# A helical minibinder against an acyl carrier protein

The target was an acyl carrier protein from Symmachiella, or possibly one domain of it. Its site was a largely helical surface flanked by loops, mixing acidic and nonpolar side chains.

Target sequence: MTREEIYVEMQQALMDVLGLDADEVEPSSRFFHDLQGESIDLLDLSFQCQKKFGIDLKFQNLTTTGFLDTDDAGNLTAASAQRFQTAYPFLDIDQLRSDPSAEGIKNMLTVDALVSMVEHALTAVSAK

Starting binder, 92 residues: MEEEIEELIEEILELIYEIFYYRREIRRELKERGEEYESNFGLEDKLDELSAFYDYLFDGDEAGFDEEEMKEILESLRETLEDELEELKEEQ

Structure prediction before any mutation:
Amino acid sequence: MTREEIYVEMQQALMDVLGLDADEVEPSSRFFHDLQGESIDLLDLSFQCQKKFGIDLKFQNLTTTGFLDTDDAGNLTAASAQRFQTAYPFLDIDQLRSDPSAEGIKNMLTVDALVSMVEHALTAVSAK
Amino acid sequence: MEEEIEELIEEILELIYEIFYYRREIRRELKERGEEYESNFGLEDKLDELSAFYDYLFDGDEAGFDEEEMKEILESLRETLEDELEELKEEQ
């Protein structure tokens, strides 16, 4: 699938899950802040994307604090930074370092980011 | 025992799909009537359990539960989801 085809499918999924019109979904729209999504909606989206794309996505893991480890000063650990970069090489790790929390991840979670996650997962399956 | 666990997984998945279907339909109906959608409408209190189940589906049992423990966990989840589905149907 092309990135544009993935975007169209993601837009439809978001419209279904969140009850949105097509013009309410833009690439820069943030799932939680702009589209008023909730964690349960992100899980619904995960099940839909598995069905639509046949890939194992774990969108809900992005908002759990167990995914990110910080030191006593609140800085992202090197191990967590490496895990994040390996899993999400298309996201800006420096942005996460400035706010290494679930809220920081929510600020990064745009429609464009969701499309990139799907695109990345599909490319990994194809490369086998 | 593996067969029982596989059947529980399939039943739980069917319940999840039905619950999300009803949740979206209720949200749509309330929007058409101009009524507020309440954030705890549906499964918000069960998010942790559902997220753990999703992880289990794709990663398997990384915690190392034995088969009886896993069956008890899945049976408890099924009961919770059956109760939630009935509540959603009553709200239609």

All structures and outcomes described here came from computation, and none was measured in an experiment. A script chose the mutations, and each mutant was compared with the best design so far, initially the starting binder.

## Around target Glu38, Asp41 and Lys58

The mutation p.Arg23Glu, in the binder's first helix, was predicted to be severely harmful. Arg23 had formed salt bridges with target Glu38 and Asp41, whereas the mutant could not be placed reliably on the target. Setting a carboxylate against these acids probably turned attraction into repulsion.

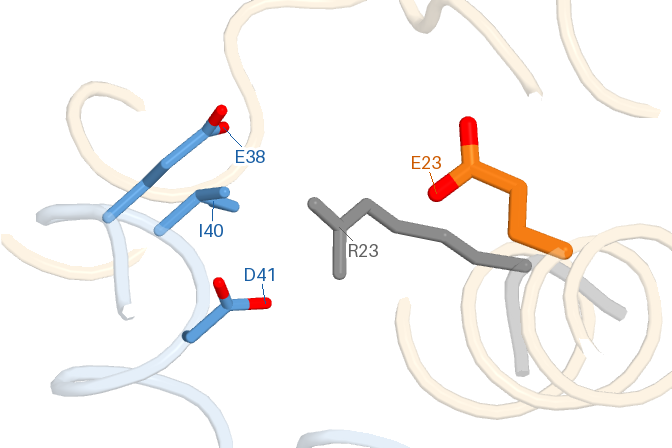
The mutation p.Arg23Glu laid onto the earlier pose near target Glu38, Ile40 and Asp41, with the old side chain gray, the new one orange and target residues blue. The close-ups each come from a single predicted structure, whose polar contacts are dashed; the text follows the consensus of the predictions, so the two can differ.

In the second helix, p.Asp55Tyr was predicted to be harmless but brought no gain. The aspartate had only grazed target Lys58, Gln60 and Asn61; the tyrosine rested against Gln60, while binder Tyr54 traded target Lys58 for Asp56. This margin seemed to have room for a ring without needing one, and the mutation was dropped.

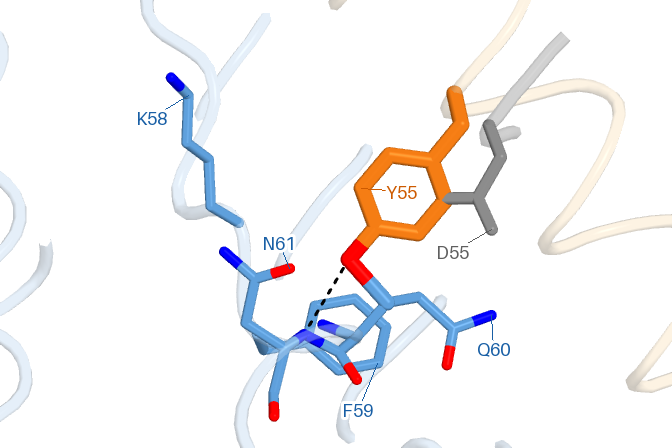
The mutation p.Asp55Tyr with target Lys58, Phe59, Gln60 and Asn61.

Back in the first helix, p.Arg27Tyr was computed to be strongly unfavorable. Arg27 had hydrogen-bonded to the backbone of target Val17, lain against Leu18 and paired with Asp41. With tyrosine, no dependable binding arrangement emerged, presumably because a rigid, neutral ring could not replace a flexible chain ending in a positive charge.

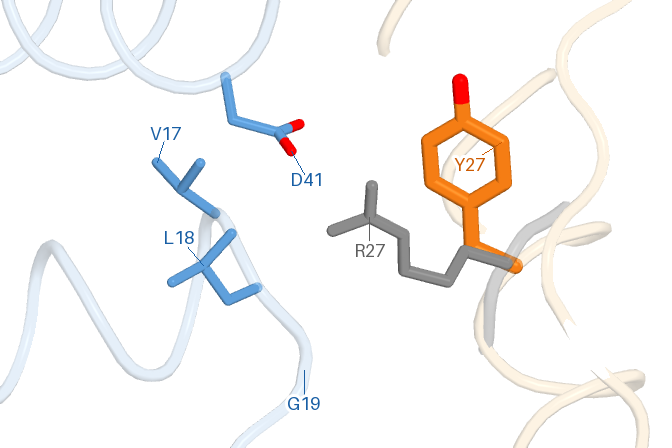
The mutation p.Arg27Tyr laid onto the earlier pose, with target Val17, Leu18, Gly19 and Asp41.

The loop mutation p.Glu44Tyr was computed to be neutral. Binder Glu44 had sat near the like charge of target Glu38; tyrosine instead hydrogen-bonded to that residue and leaned on both it and Ile40. However, binder Tyr17 left target Phe47 and binder Leu47 left target Ser39, perhaps cancelling the benefit. Glutamate was retained.

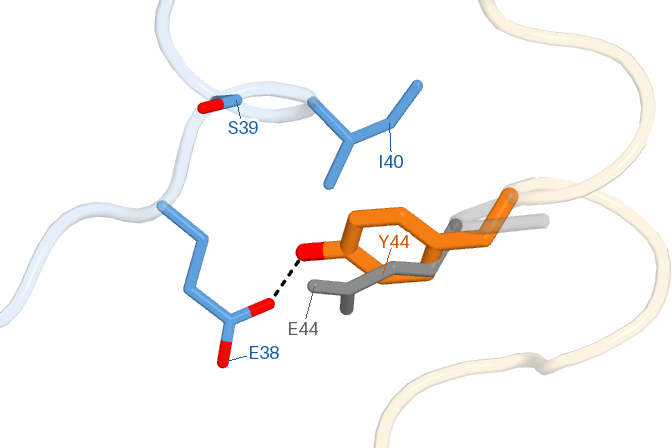
The mutation p.Glu44Tyr with target Glu38, Ser39 and Ile40.

## The binder's loop and the helix beyond it

Also in the loop, p.Ser39Pro was predicted to be helpful, and this mutant became the best design so far. Serine and proline alike only brushed target Glu38, so the changes lay elsewhere. Binder Tyr37 gained a hydrogen bond to target Glu38, binder Arg23 met target Ile40, and binder Arg27 moved its backbone partner from target Val17 to Gln36. Binder Ile16 and Lys31 let go of target Phe47 and Gly19, respectively. Proline restricts the backbone and may have held the loop in a more suitable shape.

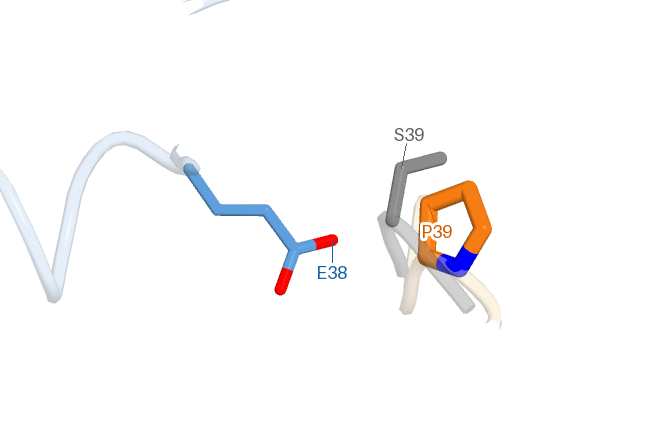
The mutation p.Ser39Pro near target Glu38, with the old binder laid onto the new pose.

In the second helix, p.Ser51Val was predicted to be very harmful. Serine had touched target Thr64, whereas valine met Gln60. Meanwhile, binder Tyr17 and Phe20 lost target Phe47, and Phe20 also lost target Leu43. The bulkier, branched side chain may have shifted the binder enough to loosen this nonpolar cluster.

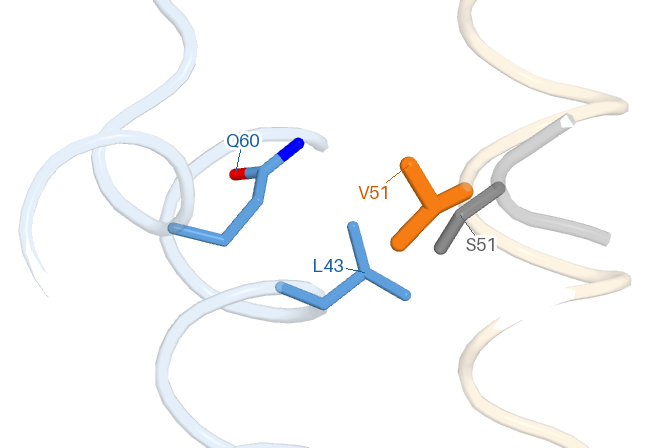
The mutation p.Ser51Val near target Leu43 and Gln60, with the old binder laid onto the new pose.

## Facing target Val17 and Asp44

The first-helix mutation p.Arg24Asp was computed to be highly unfavorable. Arg24 had lain against target Val17 and formed a salt bridge with Asp44, but the mutant's position on the target was uncertain. Aspartate lacked arginine's reach and probably repelled its former partner.

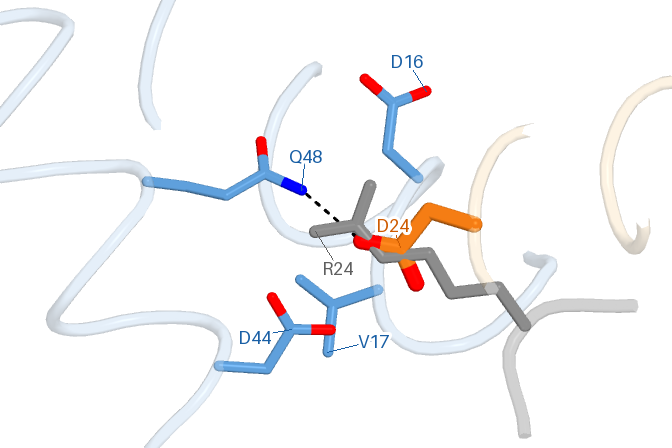
The mutation p.Arg24Asp with target Asp16, Val17, Asp44 and Gln48.

At the same position, p.Arg24Pro was predicted to be severely harmful. Proline merely skimmed target Asp16, Val17 and Gly19, and the bridge to Asp44 vanished. Binder Arg28 reached target Gly19 and Asp21, but binder Tyr17 and Phe20 lost target Phe47. Both replacements thus suggested a need for a long, positive side chain, with proline possibly distorting the helix as well.

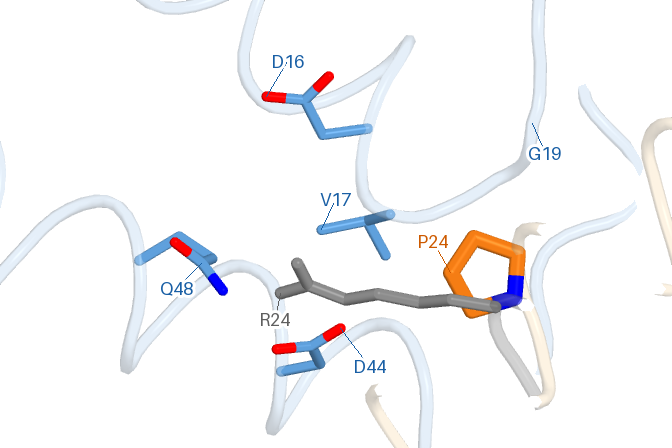
The mutation p.Arg24Pro with target Asp16, Val17, Gly19, Asp44 and Gln48.

## The second helix and the rim of the site

The prediction for p.Leu47Met, in the second helix, was favorable, making this mutant the best design so far, with Pro39 retained. Leucine had touched target Ser39; methionine reached Ile40 as well. Binder Leu13, Leu50 and Tyr54 also gained contact with target Phe47, Leu43 and Ser46, respectively. A longer, unbranched nonpolar chain probably let the surfaces settle together more closely.

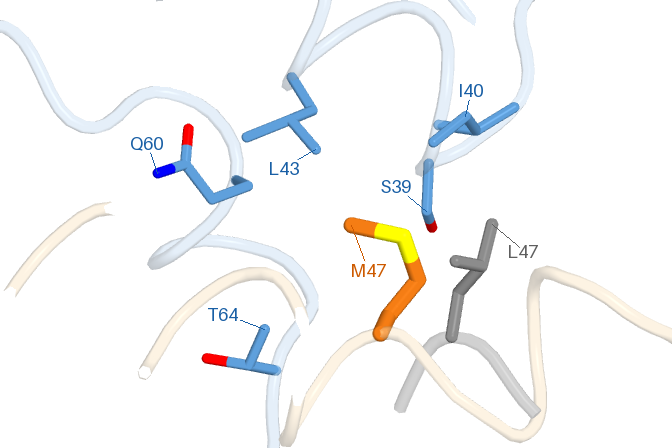
The mutation p.Leu47Met with target Ser39, Ile40, Leu43, Gln60 and Thr64.

Further along that helix, p.Asp59Tyr was computed to make no real difference. Aspartate had paired with target Lys58 while lying near the like charge of Asp56. Tyrosine hydrogen-bonded to Asp56 and rested on Lys58, but binder Tyr54 lost its hydrogen bond to the backbone of target Leu57. The exchange seemed even and was not adopted.

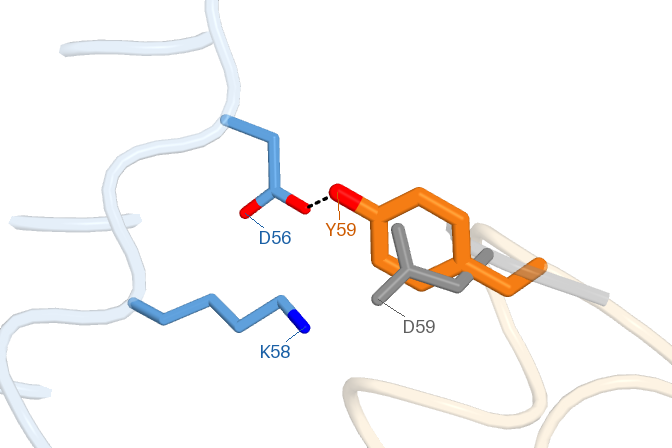
The mutation p.Asp59Tyr with target Asp56 and Lys58.

The first-helix mutation p.Lys31Arg was predicted to be harmless, without being helpful. Lysine had bridged to target Asp21 and Glu24, whereas arginine kept only Glu24, and binder Tyr54 again lost its bond to target Leu57. Either positive side chain appeared adequate at this rim, and lysine stayed.

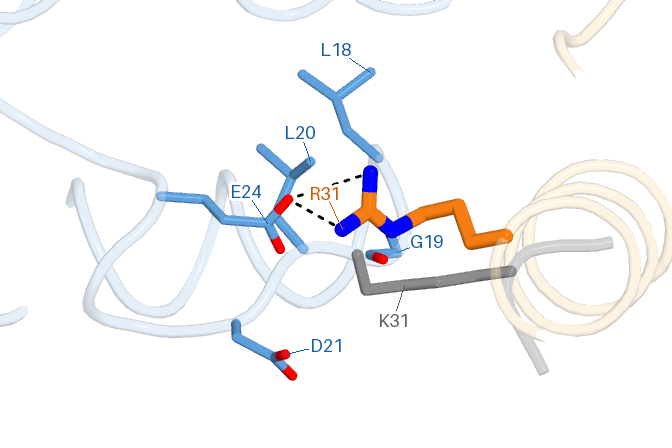
The mutation p.Lys31Arg with target Leu18, Gly19, Leu20, Asp21 and Glu24.

For p.Leu50Gln, in the second helix, the computed effect was strongly unfavorable. Leucine had nestled against target Leu43, but glutamine found no lasting partner. Binder Leu13, Arg24 and Met47 also lost target Phe47, Val17 and Ile40, respectively. A polar amide probably suited this nonpolar neighborhood poorly and may have disturbed the binder's own packing.

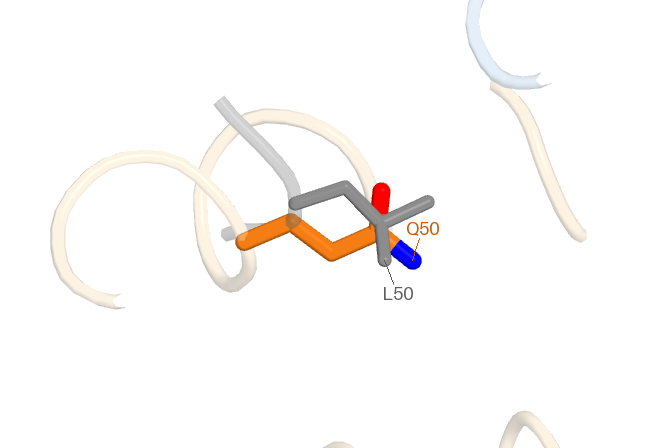
The mutation p.Leu50Gln, with the old binder laid onto the new pose and no target residue near enough to draw.

In the same helix, p.Asp55Pro was predicted to be neutral and was not kept. Aspartate had by now formed a salt bridge with target Lys58, while proline made no persistent contact. Binder Leu13 and Leu50 lost target Phe47 and Leu43, although binder Phe58 picked up the latter. As with tyrosine here, the aspartate seemed dispensable; the contacts did not explain why a helix-breaking residue was tolerated.

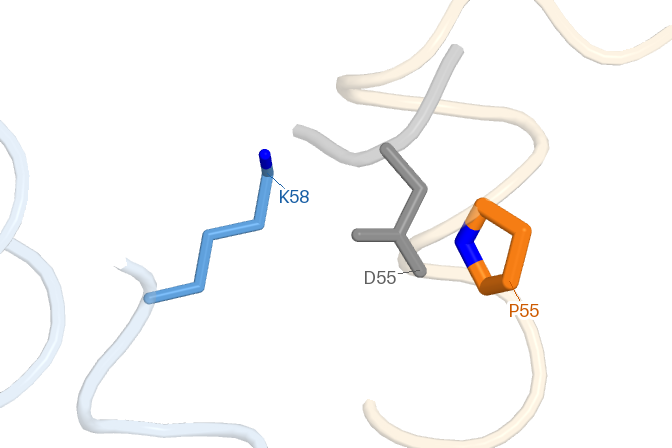
The mutation p.Asp55Pro with target Lys58.

## The middle of the first helix

The mutation p.Phe20Tyr was predicted to be very harmful. Phe20 had sat among target Ile40, Leu43, Asp44 and Phe47, and the mutant yielded no trustworthy model of the complex. Tyrosine adds only a hydroxyl, so this largely nonpolar spot probably lacked either the space or a well-placed hydrogen-bond partner for it.

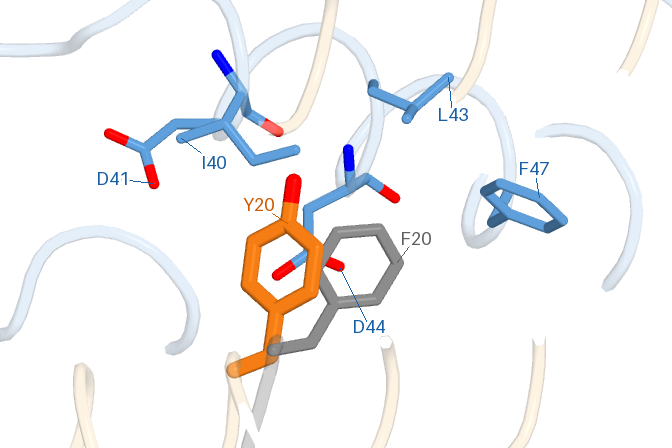
The mutation p.Phe20Tyr laid onto the earlier pose, with target Ile40, Asp41, Leu43, Asp44 and Phe47.

A turn further along, p.Arg23His was computed to be markedly unfavorable, with a large drop. Histidine preserved the contact with target Ile40 but not the salt bridges to Glu38 and Asp41, and binder Arg27 lost target Leu18 and Gln36. Histidine is shorter and mostly uncharged, so this result, taken with the glutamate mutant, suggested that the position needed positive charge and reach.

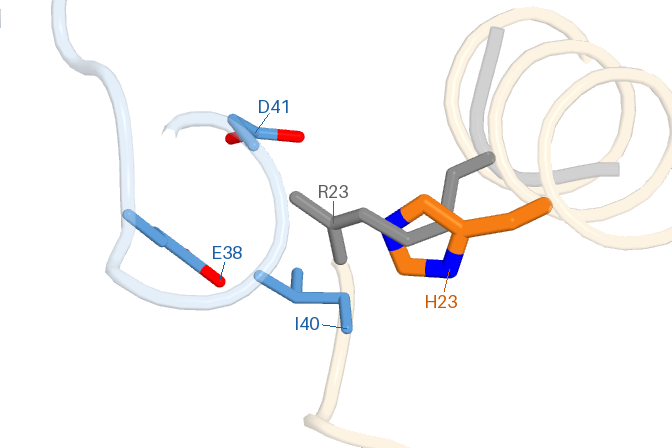
The mutation p.Arg23His with target Glu38, Ile40 and Asp41.

The nearby mutation p.Ile19Val was predicted to be helpful, and the mutant became the best design so far, still carrying Pro39 and Met47. Neither isoleucine nor valine engaged the target consistently, though binder Tyr54 gained contact with target Leu57 and binder Phe58 with target Asp56. The smaller side chain may have adjusted how the binder's helices sat together, but the contacts did not establish a cause.

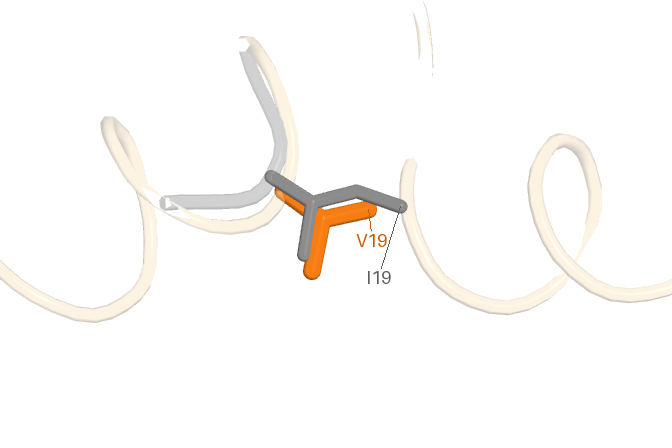
The mutation p.Ile19Val, with no target residue near enough to draw.

Repeated on this background, p.Arg24Pro was computed to be strongly unfavorable. Proline lay against target Asp16 and Val17 but could not replace the salt bridge to Asp44. Binder Arg27 and Arg28 gained contacts with target Leu18 and Gly19, while binder Leu13 and Tyr17 lost target Phe47 and binder Tyr37 lost its hydrogen bond to target Glu38. The new contacts apparently could not make up for the missing arginine.

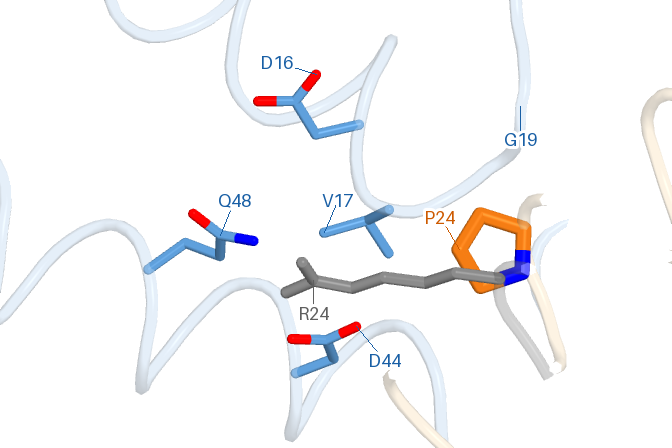
The mutation p.Arg24Pro on the Val19 background, with target Asp16, Val17, Gly19, Asp44 and Gln48.

## The interface as a whole

The best design overall was p.Ile19Val/p.Ser39Pro/p.Leu47Met. It was predicted to be far more favorable than the starting binder, and its interface was modelled with confidence.

Final binder: MEEEIEELIEEILELIYEVFYYRREIRRELKERGEEYEPNFGLEDKMDELSAFYDYLFDGDEAGFDEEEMKEILESLRETLEDELEELKEEQ

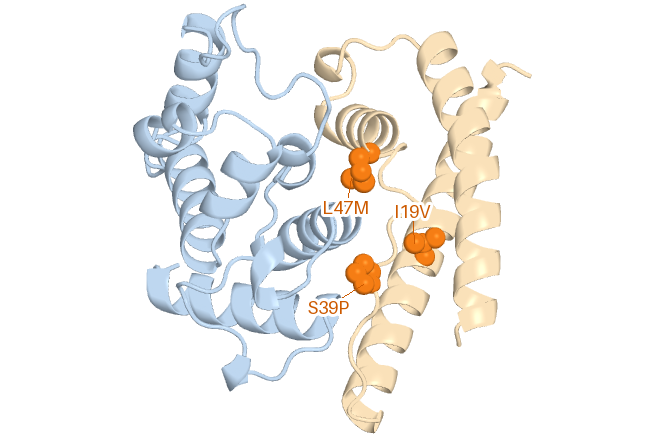
The final complex, with the target pale blue, the binder pale orange and the side chains that differ from the start as orange spheres.

The predictions favored long, positive side chains along the binder's first helix: Arg23 facing target Glu38 and Asp41, Arg24 facing target Asp44, and Arg27 facing target Asp41. Beside these charges, they favored nonpolar cover for target Ile40, Leu43 and Phe47, supplied by an unsubstituted phenyl ring at binder position 20, methionine at 47 and leucine at 50. Binder Leu13, Tyr17, Tyr54 and Phe58 also surrounded target Phe47, though they were never mutated.

Binder Pro39 and Val19 were preferred, apparently for indirect effects, and the small serine was preferred over valine at 51. Binder positions 31, 44, 55 and 59 tolerated the replacements tried but gained nothing from them. By these predictions, a binder for this target should avoid acidic or neutral substitutes for Arg23, Arg24 and Arg27, branched bulk at 51, and polar groups at 20 and 50.